# Design review: a minibinder against TusB

The target is protein TusB from Enterobacterales: MLHTLRHSPFQCDFSALLRMLGPDDDLLMLEDGVIAALSATESLRALQASGAALFALGDDLVARGLSRYIPVEIRLVDYNGFVALAVKNPQQMVW

Starting design: SAIEREVRRRLERARREVEEAAKKVSASDASYFRDSLDILEMLFDIVVNSDYSPEEKRYIYASLIIQIENFQKTIRKLVAAAQ

Folding the sequences together gives this model.
């Protein structure tokens, strides 16, 4: 399943997202959701522990000046990468 | 293209259905419906403006139609449960 996180972990039900994420899921962080991927945060550690594949939209990181604060383990995608994730996953959930 | 116009038409209908459903469900469910449709609209806009070949676009548009249909089924189930 593709999970799309649009909101900061402080402004959505992040605990519910963490309970649903598993190793067969893809998580794409975009817009304010890219805050969840910041290095040395509890949100990042929790996401890494889920076993899900973690992606962030590079343009949203650049727009927020956050690119240098994202760990190398987060896979950066462009808009075409976003489309590819959506086509790969027939089921989506938005946060 | 014809399939591109069909996706656009389906998104427009889905937006009207979301706004009618939002009157009948919780604020939380209404927000979920709007956020979900925003993502589908964003994906469509990306593909319209992309360098994908016409054949690749047709494949992606077919996938988006299925996703829009599944989303509308979810809306209808949640509206029915709220009544």

Every structure and binding effect described here is a computational prediction rather than a measurement.

## Helix 2 and its neighbors

M42F/L43F changes two helix 2 residues, both resting on target F82, with L43 also meeting target V83 and A86. With this pair, the binder is predicted to bind far less avidly. No reliable pose emerges, perhaps because two added rings crowd the patch. The starting sequence remains the working design.

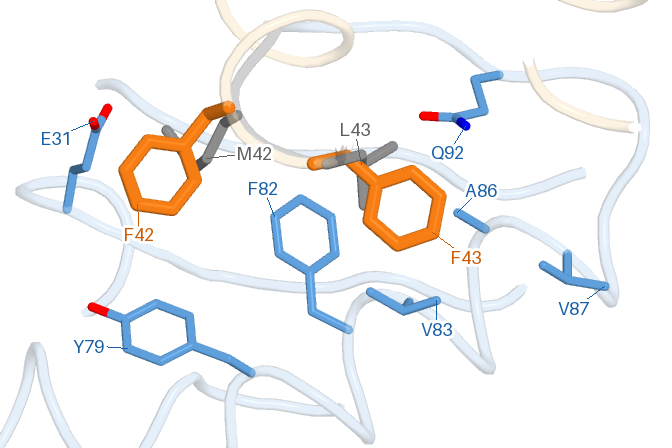
M42F/L43F laid onto the earlier pose near target F82, V83 and A86, with old side chains gray, new ones orange and target residues blue. The close-ups each come from a single predicted structure, whose polar contacts are dashed; the text counts only contacts that most of the models share.

D35N/L43E alters L43 along with binder D35, which forms a salt bridge to target R6 and a hydrogen bond to target H7. It makes for a far worse predicted binder. The model cannot place it confidently; losing a charge pair and burying a carboxylate could both be costly.

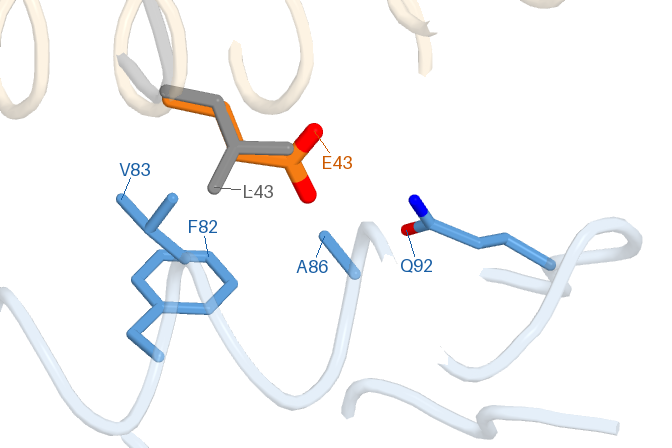
L43E laid onto the earlier pose near target F82, V83 and A86.

L43I/I46A changes L43 and binder I46, which lies against target Y79, F82 and V83. It seems to diminish computed affinity sharply. The pose is uncertain, but isoleucine branches closer to the backbone and alanine is short, so packing may suffer.

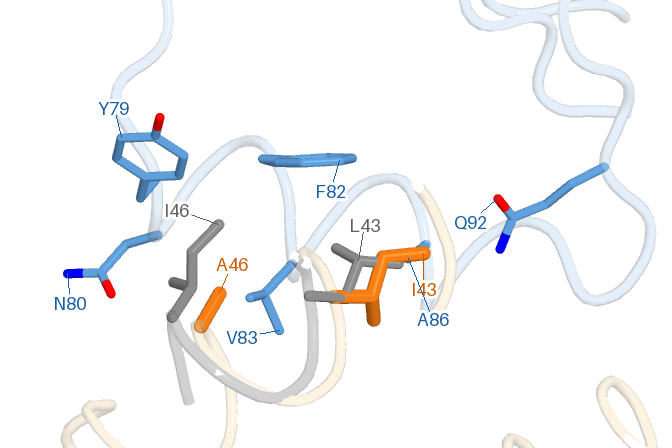
L43I/I46A beside target Y79, F82, V83 and A86.

I39L/I60E replaces two isoleucines: I39 touches target T4, R6, F82 and V94, and I60, in helix 3, touches target V83 and V87. The variant is expected to bind less avidly. It adopts a different pose, with L39 on target F10, L38 and A40 and E60 lacking a steady partner. Glutamate probably suits the two valines poorly.

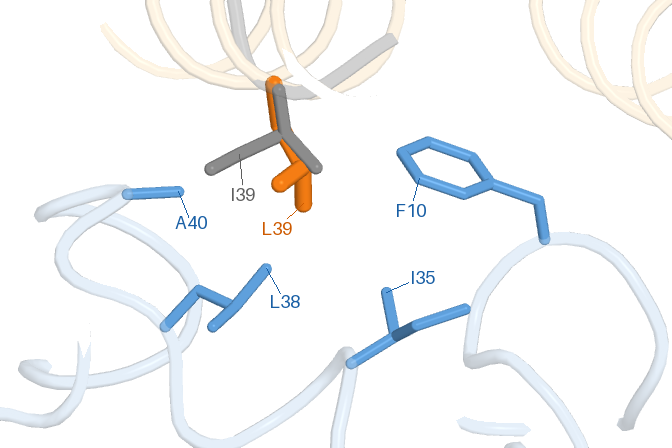
I39L near target F10, L38 and A40, with the old binder laid onto the new pose.

I39F/Q67M alters I39 and helix 3 residue Q67, which hydrogen-bonds to target Q92 and the backbone of target A86. It makes for a much worse binder in the model. No dependable pose results; the ring may be too bulky, and methionine cannot reproduce glutamine's hydrogen bonds.

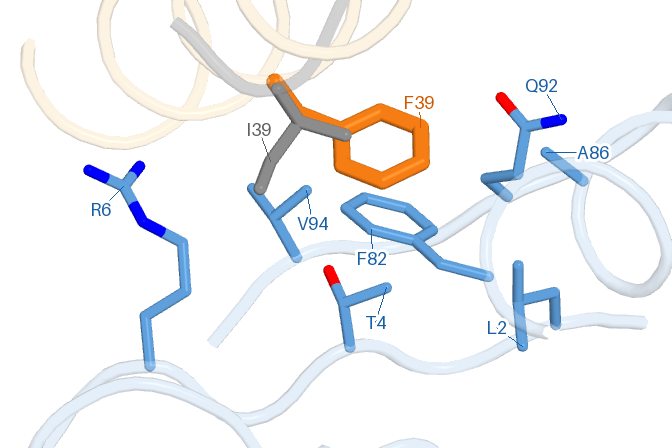
I39F among target T4, R6, F82 and V94.

M42F/Y52L changes M42, on target F82, and binder loop residue Y52, which covers target N80 and V83 and hydrogen-bonds to the N80 backbone. Predicted affinity falls steeply. The binder has no settled placement, and either leucine's missing hydroxyl or phenylalanine's rigidity could contribute.

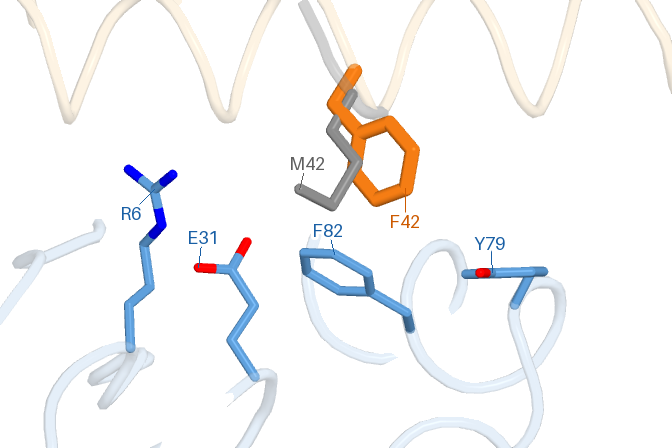
M42F near target R6, E31, Y79 and F82.

Y32A/L43T changes binder Y32, which grazes target Q92, M93 and V94, along with L43. With it, the binder is expected to bind much less avidly. The pose is unresolved; small, polar threonine probably fills leucine's hydrophobic site poorly.

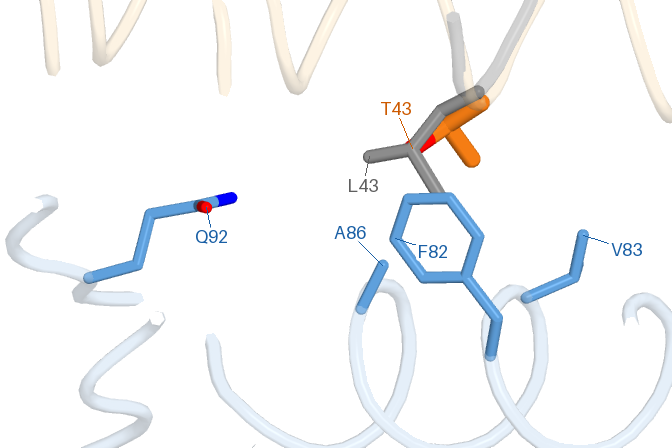
L43T beside target F82, V83 and A86.

D38A/I46T replaces binder D38, salt-bridged to target R6, and I46, on target Y79, F82 and V83. It makes for a far worse modelled binder. No trustworthy pose appears, plausibly because a charge pair and hydrophobic surface go together.

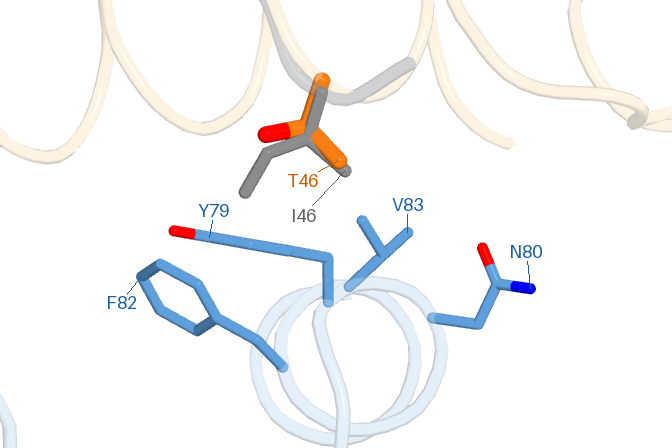
I46T beside target Y79, F82 and V83.

## Helix 3 and target residues 86 to 92

Q67H/A80R changes Q67, the partner of target A86 and Q92, and binder A80, which has no steady contact. It seems to enhance predicted affinity, and becomes the working design. H67 hydrogen-bonds to the backbones of target A86 and N89 and rests against target A86 and P90, while R80 stays unengaged. Binder Y32, D35 and S63 gain contacts with target V94, R6 and V87 respectively, and Y52 loses its bond to the target N80 backbone. Histidine's fit is the likelier cause, though it is not isolated.

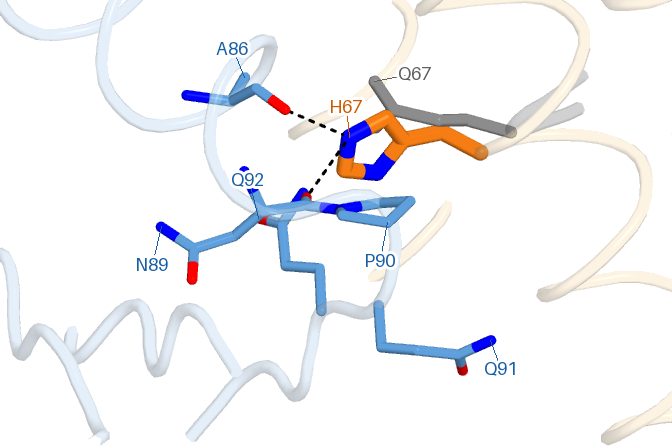
Q67H beside target A86, N89, P90 and Q92.

E55A/H67N replaces that histidine and binder E55, which has no lasting target contact. The variant is predicted to bind far less avidly. N67 still bonds to target A86 and touches P90, but misses N89. Helix 2 also loses its links to target T4 and H7 and the D38 salt bridge. The smaller amide may span this site less well.

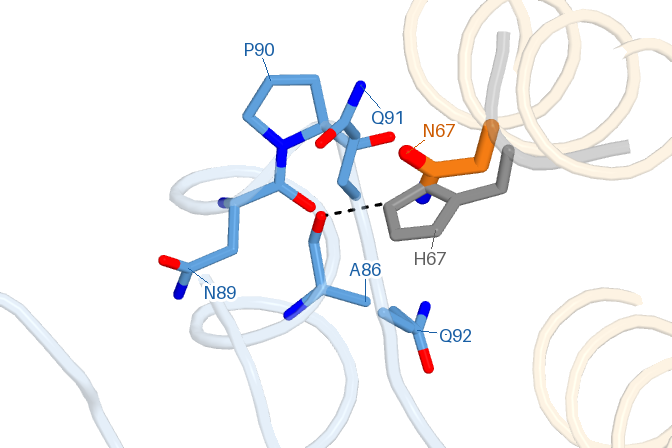
H67N beside target A86, N89 and P90.

R34Y/S63A changes binder R34, with no steady contact, and S63, which sits on target V87. It makes for a better predicted binder, and both substitutions are carried forward. A63 still meets V87 and Y34 finds no partner. Alanine may suit the helix and the nonpolar valine better, but the contacts do not explain the gain.

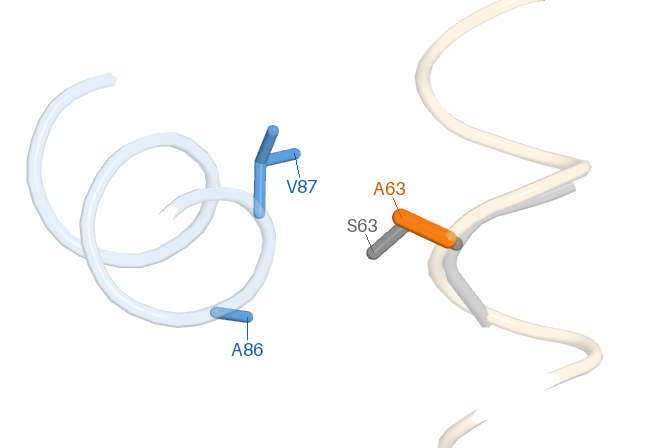
S63A beside target A86 and V87.

E55A/H67N returns on this working design, again replacing unengaged E55 and the histidine on target A86, N89 and P90. It seems to diminish computed affinity. N67 bonds to target Q92 and the A86 backbone; binder I66 picks up target P90, while I39 loses target T4. The bond to N89 is missing both times, suggesting that it matters.

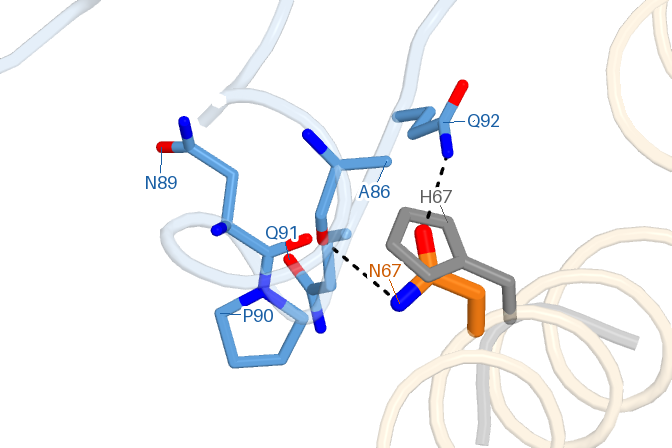
H67N near target A86, N89, P90 and Q92.

## Around target R6, V87 and V94

D38S/L43V changes D38, paired with target R6, and L43, on target F82, V83 and A86. With it, the binder is expected to bind far less avidly. S38 keeps only a hydrogen bond to R6, and V43 misses V83. Binder S36 gains a backbone bond with target Q92, but D35 loses target H7 and I39 loses target T4 and V94. The shorter side chains may unseat helix 2.

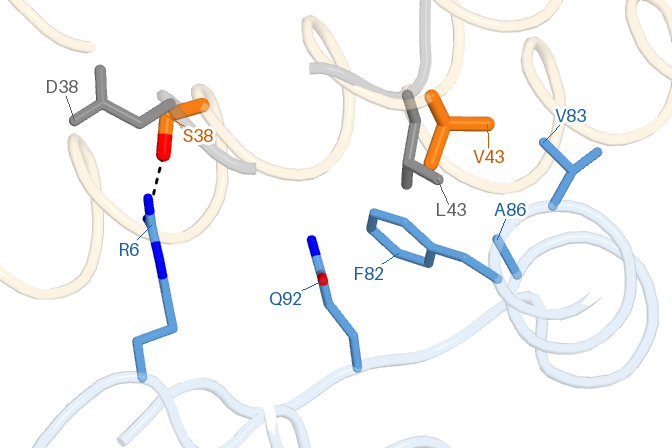
D38S/L43V near target R6, F82, V83 and A86.

Y32V/S36Y changes binder Y32, resting on target V94, and S36, which only brushes it. This makes for a much worse predicted binder. V32 loses contact, while Y36 meets target Q92 and V94 and bonds to the Q92 backbone. A ring one turn along apparently cannot stand in for Y32, though the contacts hardly explain so large a drop.

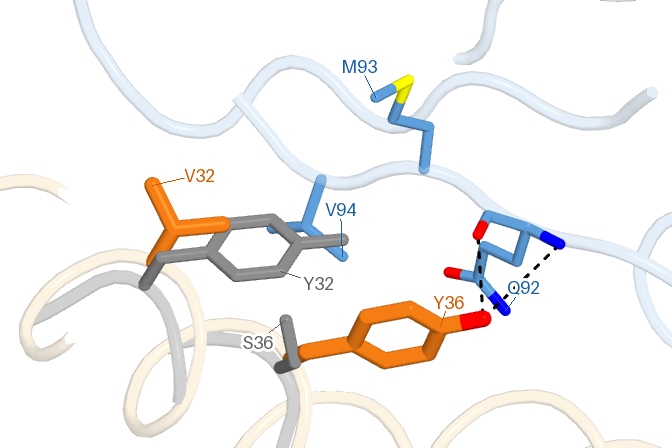
Y32V/S36Y beside target Q92, M93 and V94.

D35N/I60T alters D35, bonded to target R6 and H7, and I60, on target V83 and V87. It seems to diminish modelled affinity. N35 retains only the backbone bond with R6, and T60 just skims the valines. Lost charge and looser packing may both count.

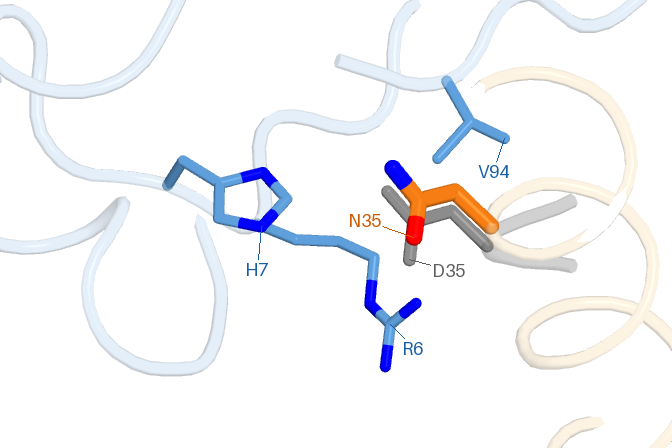
D35N near target R6, H7 and V94.

D38S/L43R again changes the aspartate at target R6 and the leucine on target F82, V83 and A86. The variant is predicted to bind much less avidly. It has no reliable pose; arginine would bring charge into a nonpolar patch just as a salt bridge disappears.

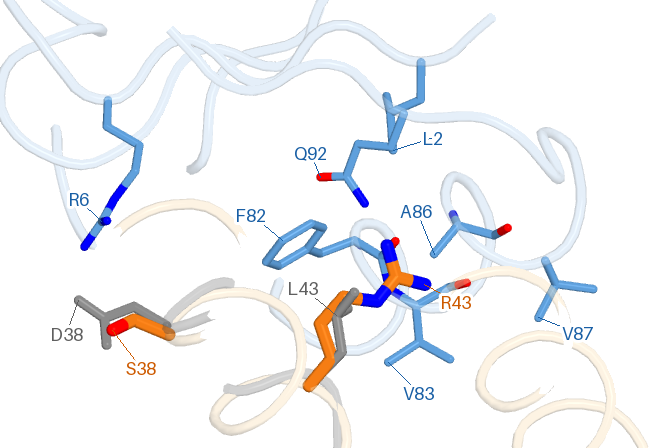
D38S/L43R laid onto the earlier pose near target R6, F82, V83 and A86.

D35R/L40K replaces D35, at target R6 and H7, and binder L40, which grazes target Q92. It makes for a far worse computed binder. R35 bonds to the target V94 backbone instead, and K40 has no steady contact. Binder D38 loses its salt bridge, I39 leaves target T4 and M42 leaves target F82. Repulsion from R6 is a plausible cause.

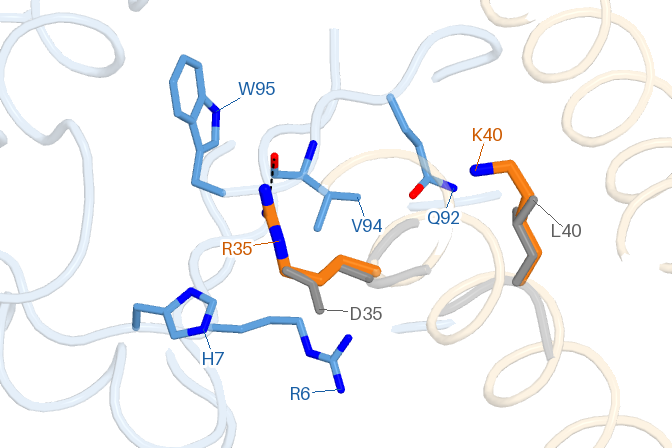
D35R/L40K near target R6, H7, Q92 and V94.

A14L/Y59H changes A14 in helix 1, which has no steady target contact, and Y59 in helix 3, which leans on target V87. It seems to enhance predicted affinity, and is kept. L14 remains unengaged and H59 only brushes V87, so the contacts leave the gain unexplained.

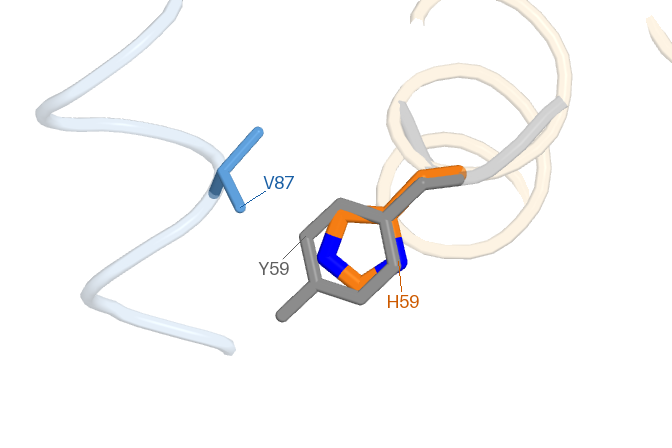
Y59H beside target V87.

## What the predictions favor

The best design carries A14L/R34Y/Y59H/S63A/Q67H/A80R and is predicted to bind far better than the start, with a confidently modelled interface: SAIEREVRRRLERLRREVEEAAKKVSASDASYFYDSLDILEMLFDIVVNSDYSPEEKRHIYAALIIHIENFQKTIRKLVRAAQ

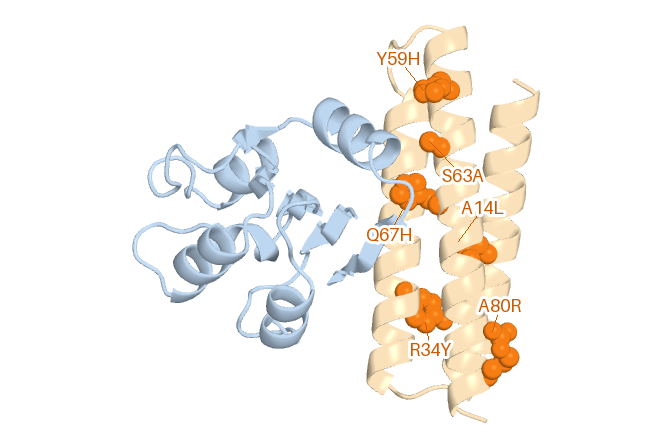
The final complex, with the target pale blue, the binder pale orange and side chains that differ from the start as orange spheres.

The predictions favor a hydrophobic stripe of binder I39, M42, L43, I46 and V47 over the patch around target F82 and V83. Binder I60 and a small A63 extend it to target V87, with Y32 and Y52 at the edges on target V94 and N80. They also favor acids at binder positions 35 and 38, facing target R6, and histidine at 67 to reach the backbones of target A86 and N89. Binder N70 adds hydrogen bonds to target P90 and Q91.

Variants that shorten the stripe, or add rings, polarity or charge to it, fare poorly in the model, as do those that remove either acid, either edge tyrosine or H67. Every variant combines two substitutions, so each preference for a single position remains an inference.